Biochemist: The target is the bacterial protein Bll1572: MITREELYELVWSAPMIKVAEKFDVSGSYLARVCTALRVPRPERGYWAKLAVGKAPKRPALPEPQPGDPIVWSRTDEL

The starting antibody Fv, numbered sequentially along each chain, is: VH: QVQLVQSGAEVKKPGASVKVSCKVSGYTSTNYALHWVRQAPGKGLEWMGGFEKSLGLTIYAQKFQGRVTMTEDTSTDTAYMELSSLRSEDTAVYYCATEFYDIEEKTPKEPWGQGTLVTVSS VL: QSVVTQPPSVSAAPGQKVTISCSGSSSLIDDFIVSWYQQLPGTAPKLLIYDDSKRPSGIPDRFSGSKSGTSATLGITGLQTGDEADYYCGTDQDSNGFYVFGGGTKLTVL

Structural biologist: All structures and binding outcomes here are computed predictions, and none has been measured.

Biochemist: What happens with VH Glu99 to Val, VL Ser27 to Glu and VL Asp51 to Ser?

Structural biologist: A predicted loss, so the start remains the reference. VH Glu99 in CDR-H3 originally pairs with target Arg32, and VL Asp51 in CDR-L2 hydrogen-bonds to target Gly27's backbone. The variant cannot be placed reliably, leaving the cause uncertain.

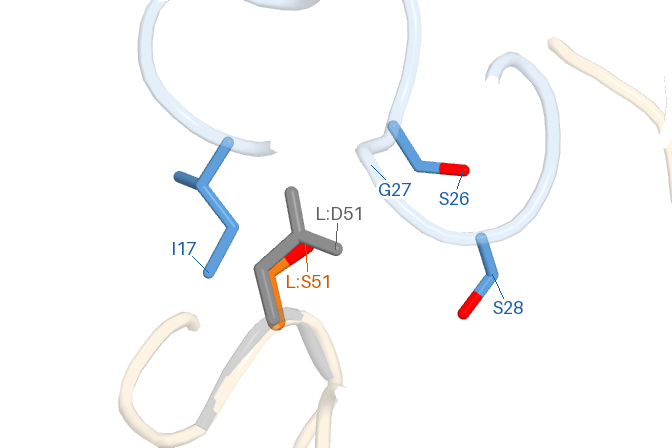
VL Asp51 to Ser is overlaid on the earlier pose near target Ile17, Ser26 and Gly27, with old side chain gray, new orange and target blue. The close-ups each come from a single predicted structure, whose polar contacts are dashed; the discussion ignores those that don't recur across predictions.

Biochemist: And VH Ser54 to Val with VH Pro108 to Ile?

Structural biologist: These bring a predicted gain and become the reference. VH Ile108 in CDR-H3 rests against target Val25, where proline had no steady contact. VH Val54 in CDR-H2 grazes target Tyr29, as serine did, plus Trp72 through Asp76. Added hydrophobic contact may help, though the pose also shifts.

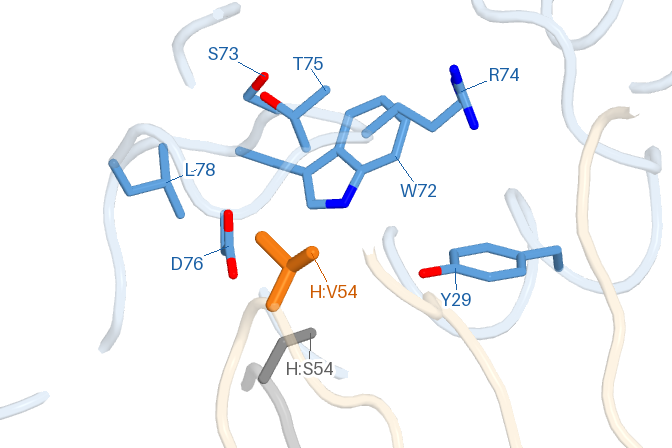
VH Ser54 to Val is shown near target Tyr29 and Trp72 through Asp76.

Biochemist: What about VH Leu57 to Glu and VH Tyr101 to Leu?

Structural biologist: They are predicted to diminish binding. In the reference, VH Leu57 lies against target Ala36 and VH Tyr101 against target Asp24. A charge beside alanine may be unwelcome, but no dependable pose emerges.

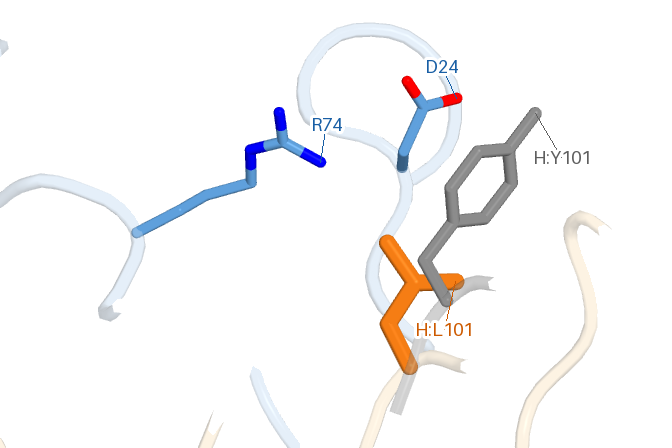
VH Tyr101 to Leu is shown with target Asp24 and Arg74.

Biochemist: VH Glu52 to Tyr alone?

Structural biologist: It is predicted to boost binding and joins the reference. The CDR-H2 glutamate hydrogen-bonds to target Tyr29; tyrosine instead lies against Tyr29 and Arg32, hydrogen-bonding to the latter. The pose moves, and VH Asn31 gains hydrogen bonds to target Tyr29, Trp72 and Ser73, so the benefit may be partly indirect.

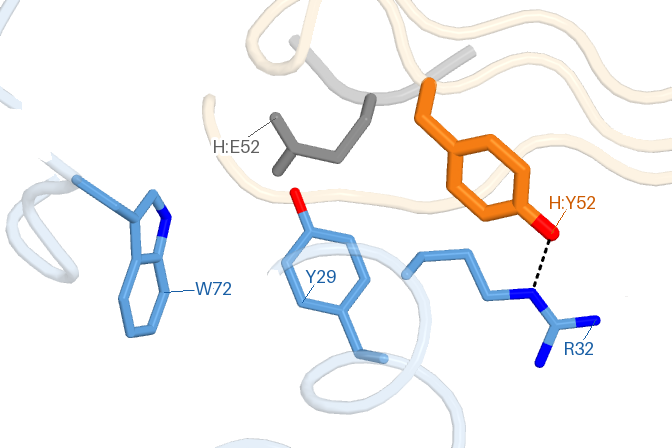
VH Glu52 to Tyr is shown among target Tyr29, Arg32 and Trp72.

Biochemist: How do VH Lys109 to Gln, VL Asp92 to Ile and VL Asn96 to Arg fare?

Structural biologist: A predicted gain makes this the reference. In CDR-L3, VL Ile92 trades a hydrogen bond to target Ser28 and a salt bridge to Arg32 for packing against both, perhaps avoiding the cost of burying a charge. VL Arg96 only brushes target Thr35, and VH 109 stays uninvolved. No single change can take the credit.

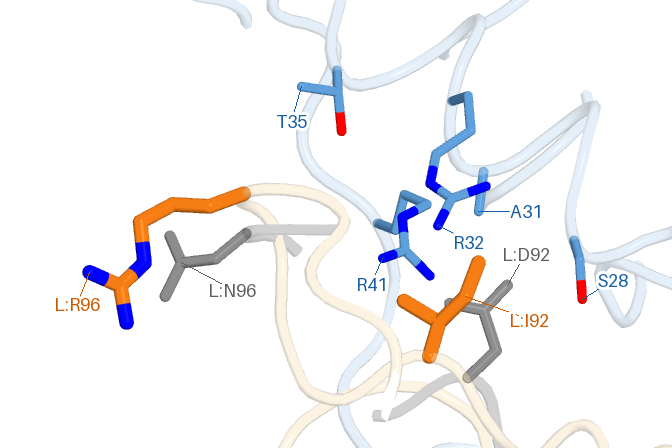
VL Asp92 to Ile and Asn96 to Arg are shown near target Ser28, Arg32 and Thr35.

Biochemist: Then VL Ile29 to Thr, Ile92 to Ser and Tyr99 to Gln?

Structural biologist: The result is a predicted loss. VL 29 in CDR-L1 loses its backbone hydrogen bond with target Arg44, while VL Ser92 replaces isoleucine's packing with a hydrogen bond to target Ser28. VL 99 gives up only a faint touch on target Arg32.

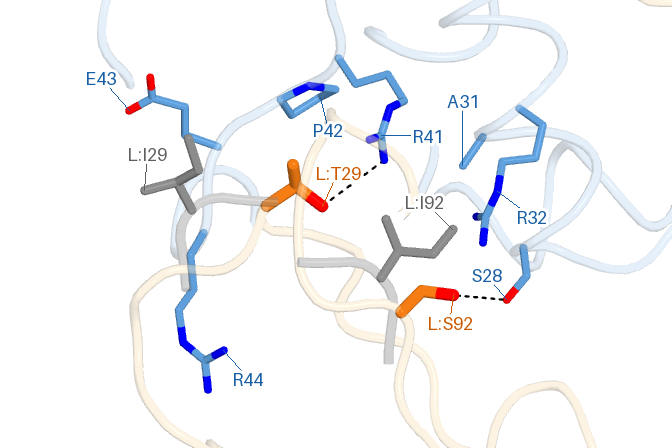
VL Ile92 to Ser and Ile29 to Thr are shown near target Ser28, Arg32 and Arg44.

Biochemist: What of VH Asn31 to Ser, VH Ile108 to Pro and VL Tyr99 to Arg?

Structural biologist: A large predicted loss, with no trustworthy pose. The changes remove VH Asn31's hydrogen-bonding amide in CDR-H1 and the isoleucine covering target Val25 and Ser26. They may also put a positive charge near target Arg32.

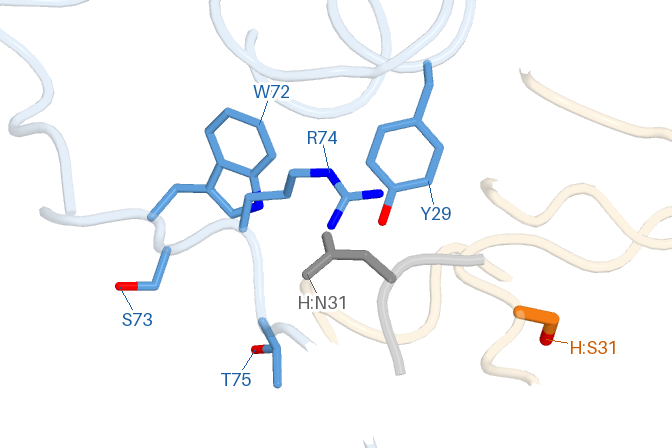
VH Asn31 to Ser is overlaid on the earlier pose near target Tyr29, Trp72 and Ser73.

Biochemist: And VH Ile103 to Trp, VL Ser26 to Ile and VL Tyr99 to His?

Structural biologist: Predicted binding diminishes. VH Trp103 newly reaches target Asp24 and Arg74, and VL Ile26 gains a backbone hydrogen bond to target Arg44 as VL Ser25 loses one. VL 99 stays marginal. These contacts offer no clear explanation.

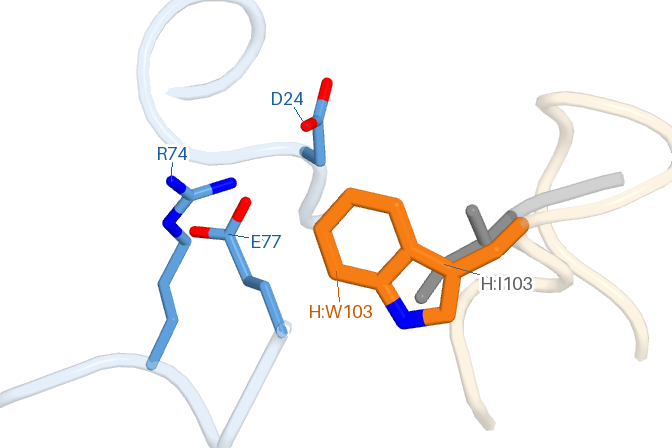
VH Ile103 to Trp is shown near target Asp24 and Arg74.

Biochemist: VH Ile108 to Thr, with VL Asp31 to Asn and VL Gly97 to Ala?

Structural biologist: That gives a predicted loss. VL Asn31 gains hydrogen bonds to the backbone of target Pro42 and Glu43, and VL 97 keeps its backbone bond to target Arg32. But the smaller, more polar VH Thr108 leaves target Val25 and scarcely reaches Ser26, a plausible cost.

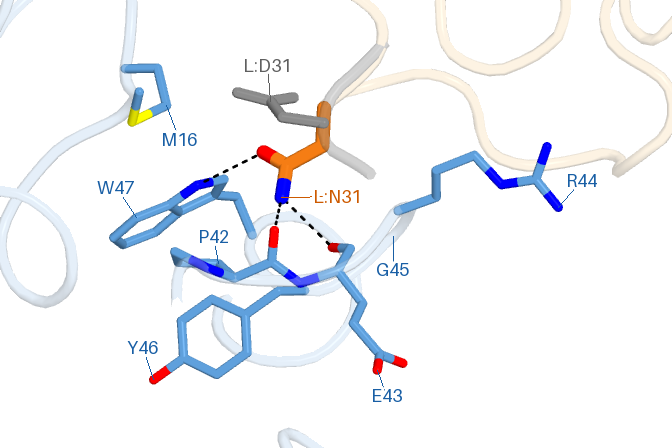
VL Asp31 to Asn is shown beside target Pro42, Glu43 and Arg44.

Biochemist: What does VL Ser26 to Asn do by itself?

Structural biologist: It is predicted to diminish binding. Asparagine hydrogen-bonds to target Arg44, which serine only skims, so the contacts don't account for the outcome.

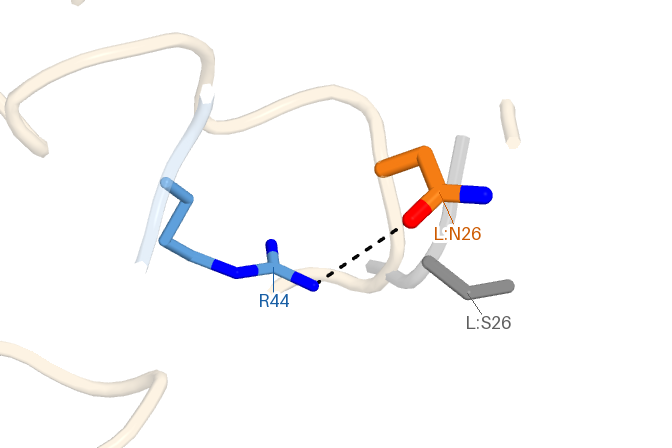
VL Ser26 to Asn is shown by target Arg44, with the old binder overlaid on the new pose.

Biochemist: How about VH Leu34 to Ile, Tyr52 to Glu and Glu110 to Gln?

Structural biologist: Together they give a predicted gain and become the reference. VH 52 swaps its hydrogen bond from target Arg32 back to Tyr29, and VH Tyr32 settles against target Val25, Ser26 and Tyr29. VH 34 and 110 make no steady target contact. Since tyrosine helped earlier, the preference at VH 52 may depend on its surroundings.

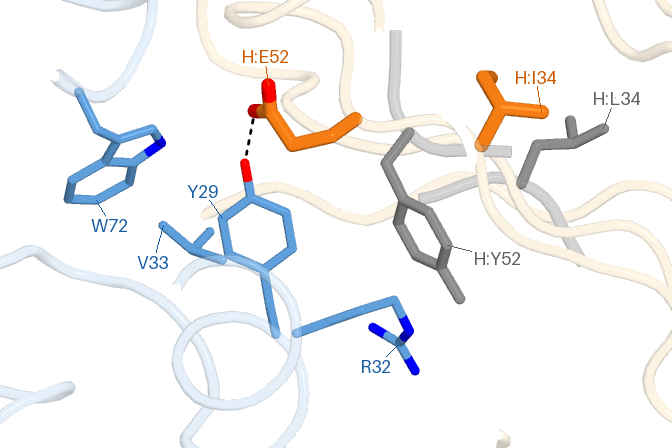
VH Tyr52 to Glu and Leu34 to Ile are shown with target Tyr29 and Arg32.

Biochemist: And VL Ser95 to Asn with VL Arg96 to Asn?

Structural biologist: The predicted loss is large. VL Asn95 keeps the backbone bond to target Thr35 and adds contact with Arg41, while VL 96 remains peripheral. However, VL Ser25 and Leu28 lose their backbone bonds to target Arg44, suggesting that CDR-L1 is disturbed.

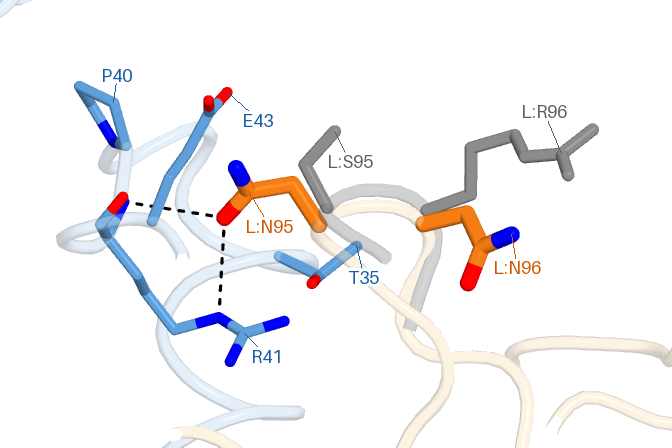
VL Ser95 to Asn and Arg96 to Asn are shown near target Thr35 and Arg41.

Biochemist: VL Ile29 to His and VL Ser95 to Tyr?

Structural biologist: Predicted binding is essentially unchanged, and the reference stays. VL 29 stops packing against target Glu43, but the two positions keep their bonds to target Arg44 and Thr35. Those use the binder's backbone, which may explain the tolerance.

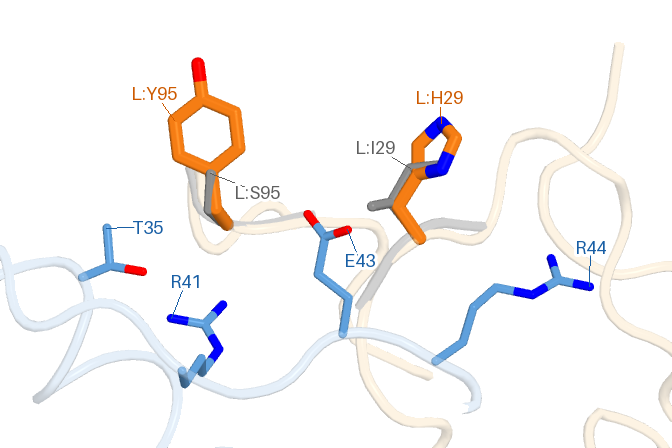
VL Ile29 to His and Ser95 to Tyr are shown near target Thr35, Glu43 and Arg44.

Biochemist: What follows from VH Tyr101 to Thr, VL Phe32 to Leu and VL Arg96 to Ala?

Structural biologist: They are predicted to diminish binding sharply. VH Thr101 still meets target Asp24, adding a hydrogen bond, VL Leu32 newly touches target Arg44, and VL 96 stays marginal. The cost may lie elsewhere: VH Tyr32 loses its bond to target Ser26, and VL Ser25 and Leu28 theirs to Arg44.

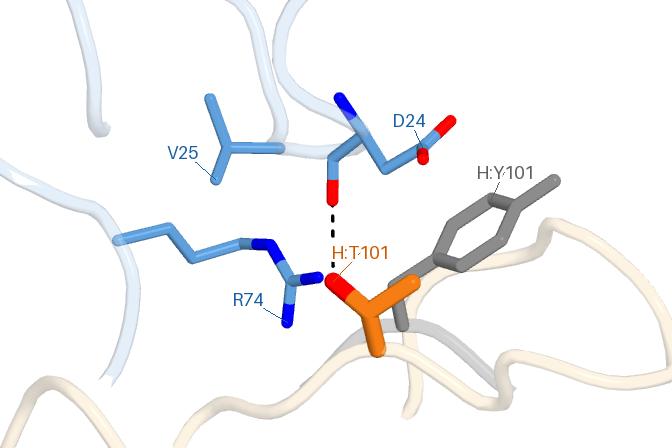
VH Tyr101 to Thr is shown near target Asp24 and Val25.

Biochemist: And VH Thr30 to Ser with VL Ile92 to Asp?

Structural biologist: A large predicted loss. VH 30 loses just a glancing contact with target Arg74. VL Asp92 exchanges packing on target Ser28 for a salt bridge with Arg41, and CDR-L1 sheds backbone bonds to target Arg44. That fits a hydrophobic preference at VL 92, without isolating it.

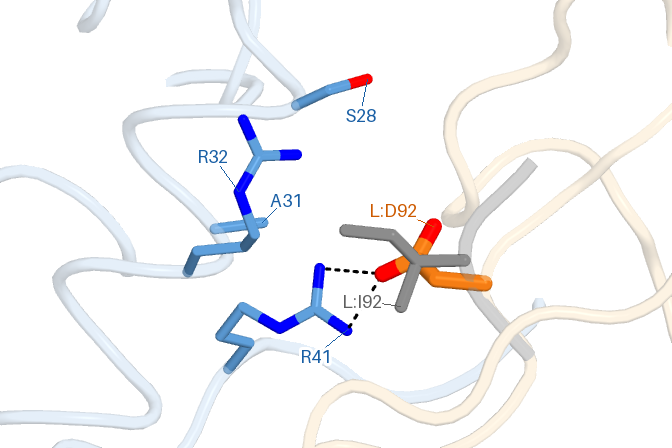
VL Ile92 to Asp is shown near target Ser28 and Arg41.

Biochemist: What about just VL Asp30 to Tyr?

Structural biologist: It brings a predicted loss. The CDR-L1 aspartate forms a salt bridge with target Arg41, whereas tyrosine only leans on Arg41 and Glu43. The negative charge probably matters here.

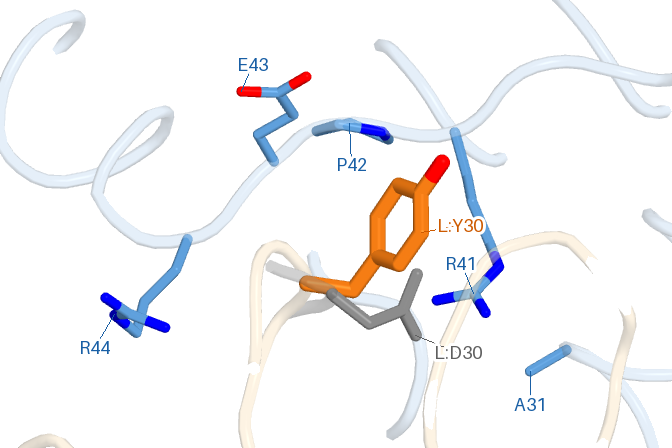
VL Asp30 to Tyr is shown beside target Arg41 and Glu43.

Biochemist: VH Val54 to His with VH Tyr101 to Asn?

Structural biologist: Predicted binding falls steeply. VH His54 hydrogen-bonds to target Ser73's backbone but loses valine's packing on Ser73 and Arg74. VH 101 moves from target Asp24 to Val25, and VH Tyr32 loses contact with target Val25, Ser26 and Tyr29, which may outweigh the new bond.

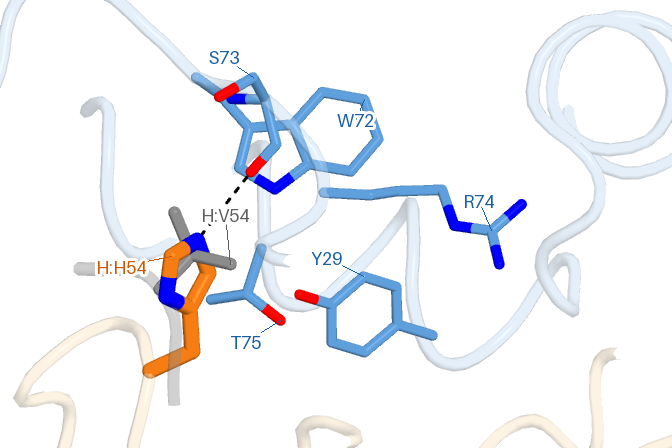
VH Val54 to His is shown near target Ser73, Arg74 and Thr75.

Biochemist: And VL Ile29 to Thr with VL Asp94 to Leu?

Structural biologist: These produce a large predicted loss. VL Leu94 keeps the backbone bond to target Arg41 and adds packing on Met16 and Ala31, but VL Thr29 again loses the bond with target Arg44. The pose shifts, stripping contacts from VH Tyr32.

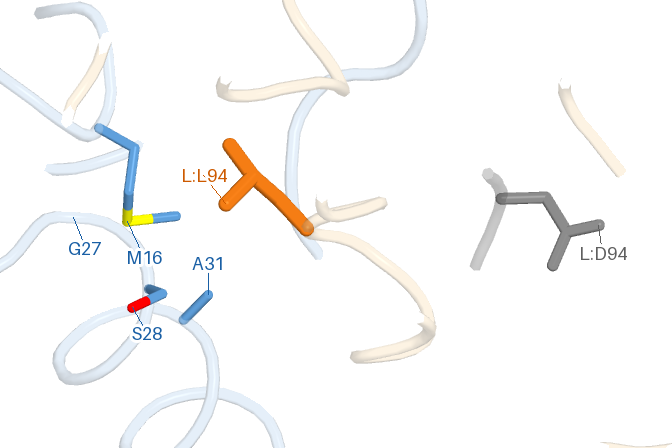
VL Asp94 to Leu is shown near target Met16 and Ala31, with the old binder overlaid on the new pose.

Biochemist: Which design is best overall?

Structural biologist: The standing reference, a large predicted gain over the start with a confidently modelled interface. It carries VH Ile34, Val54, Ile108, Gln109 and Gln110, plus VL Ile92 and Arg96: VH: QVQLVQSGAEVKKPGASVKVSCKVSGYTSTNYAIHWVRQAPGKGLEWMGGFEKVLGLTIYAQKFQGRVTMTEDTSTDTAYMELSSLRSEDTAVYYCATEFYDIEEKTIQQPWGQGTLVTVSS VL: QSVVTQPPSVSAAPGQKVTISCSGSSSLIDDFIVSWYQQLPGTAPKLLIYDDSKRPSGIPDRFSGSKSGTSATLGITGLQTGDEADYYCGTIQDSRGFYVFGGGTKLTVL

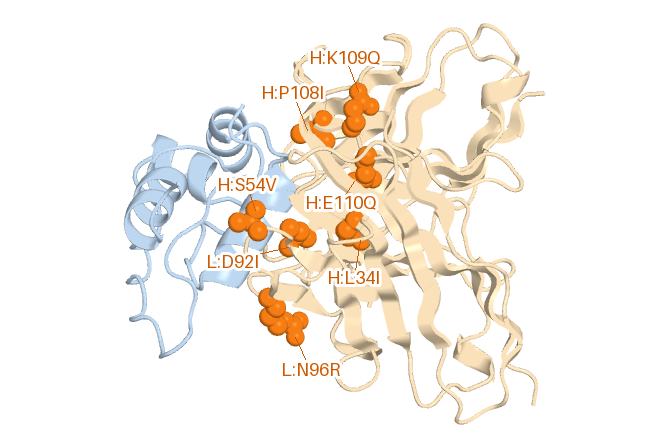
The final complex shows the target in pale blue, the binder in pale orange and side chains differing from the start as orange spheres.

Biochemist: So what does this target want?

Structural biologist: The predictions favor hydrophobic side chains at VH 108 against target Val25 and Ser26, VH 54 against Ser73 through Thr75, and VL 92 against Ser28. They favor tyrosines at VH 32, by target Tyr29, and VH 101, by Asp24, although all these preferences come from combined changes. VH 52 accommodates glutamate or tyrosine, depending on context.

The clearest charge preference is VL Asp30 opposite target Arg41. The modelled interface also rests on backbone bonds from VL 25, 28 and 29 to target Arg44, and from VL 94 and 95 to Arg41 and Thr35. The predictions argue against asparagine at VL 26, threonine at VL 29, and trading established packing for an extra polar contact.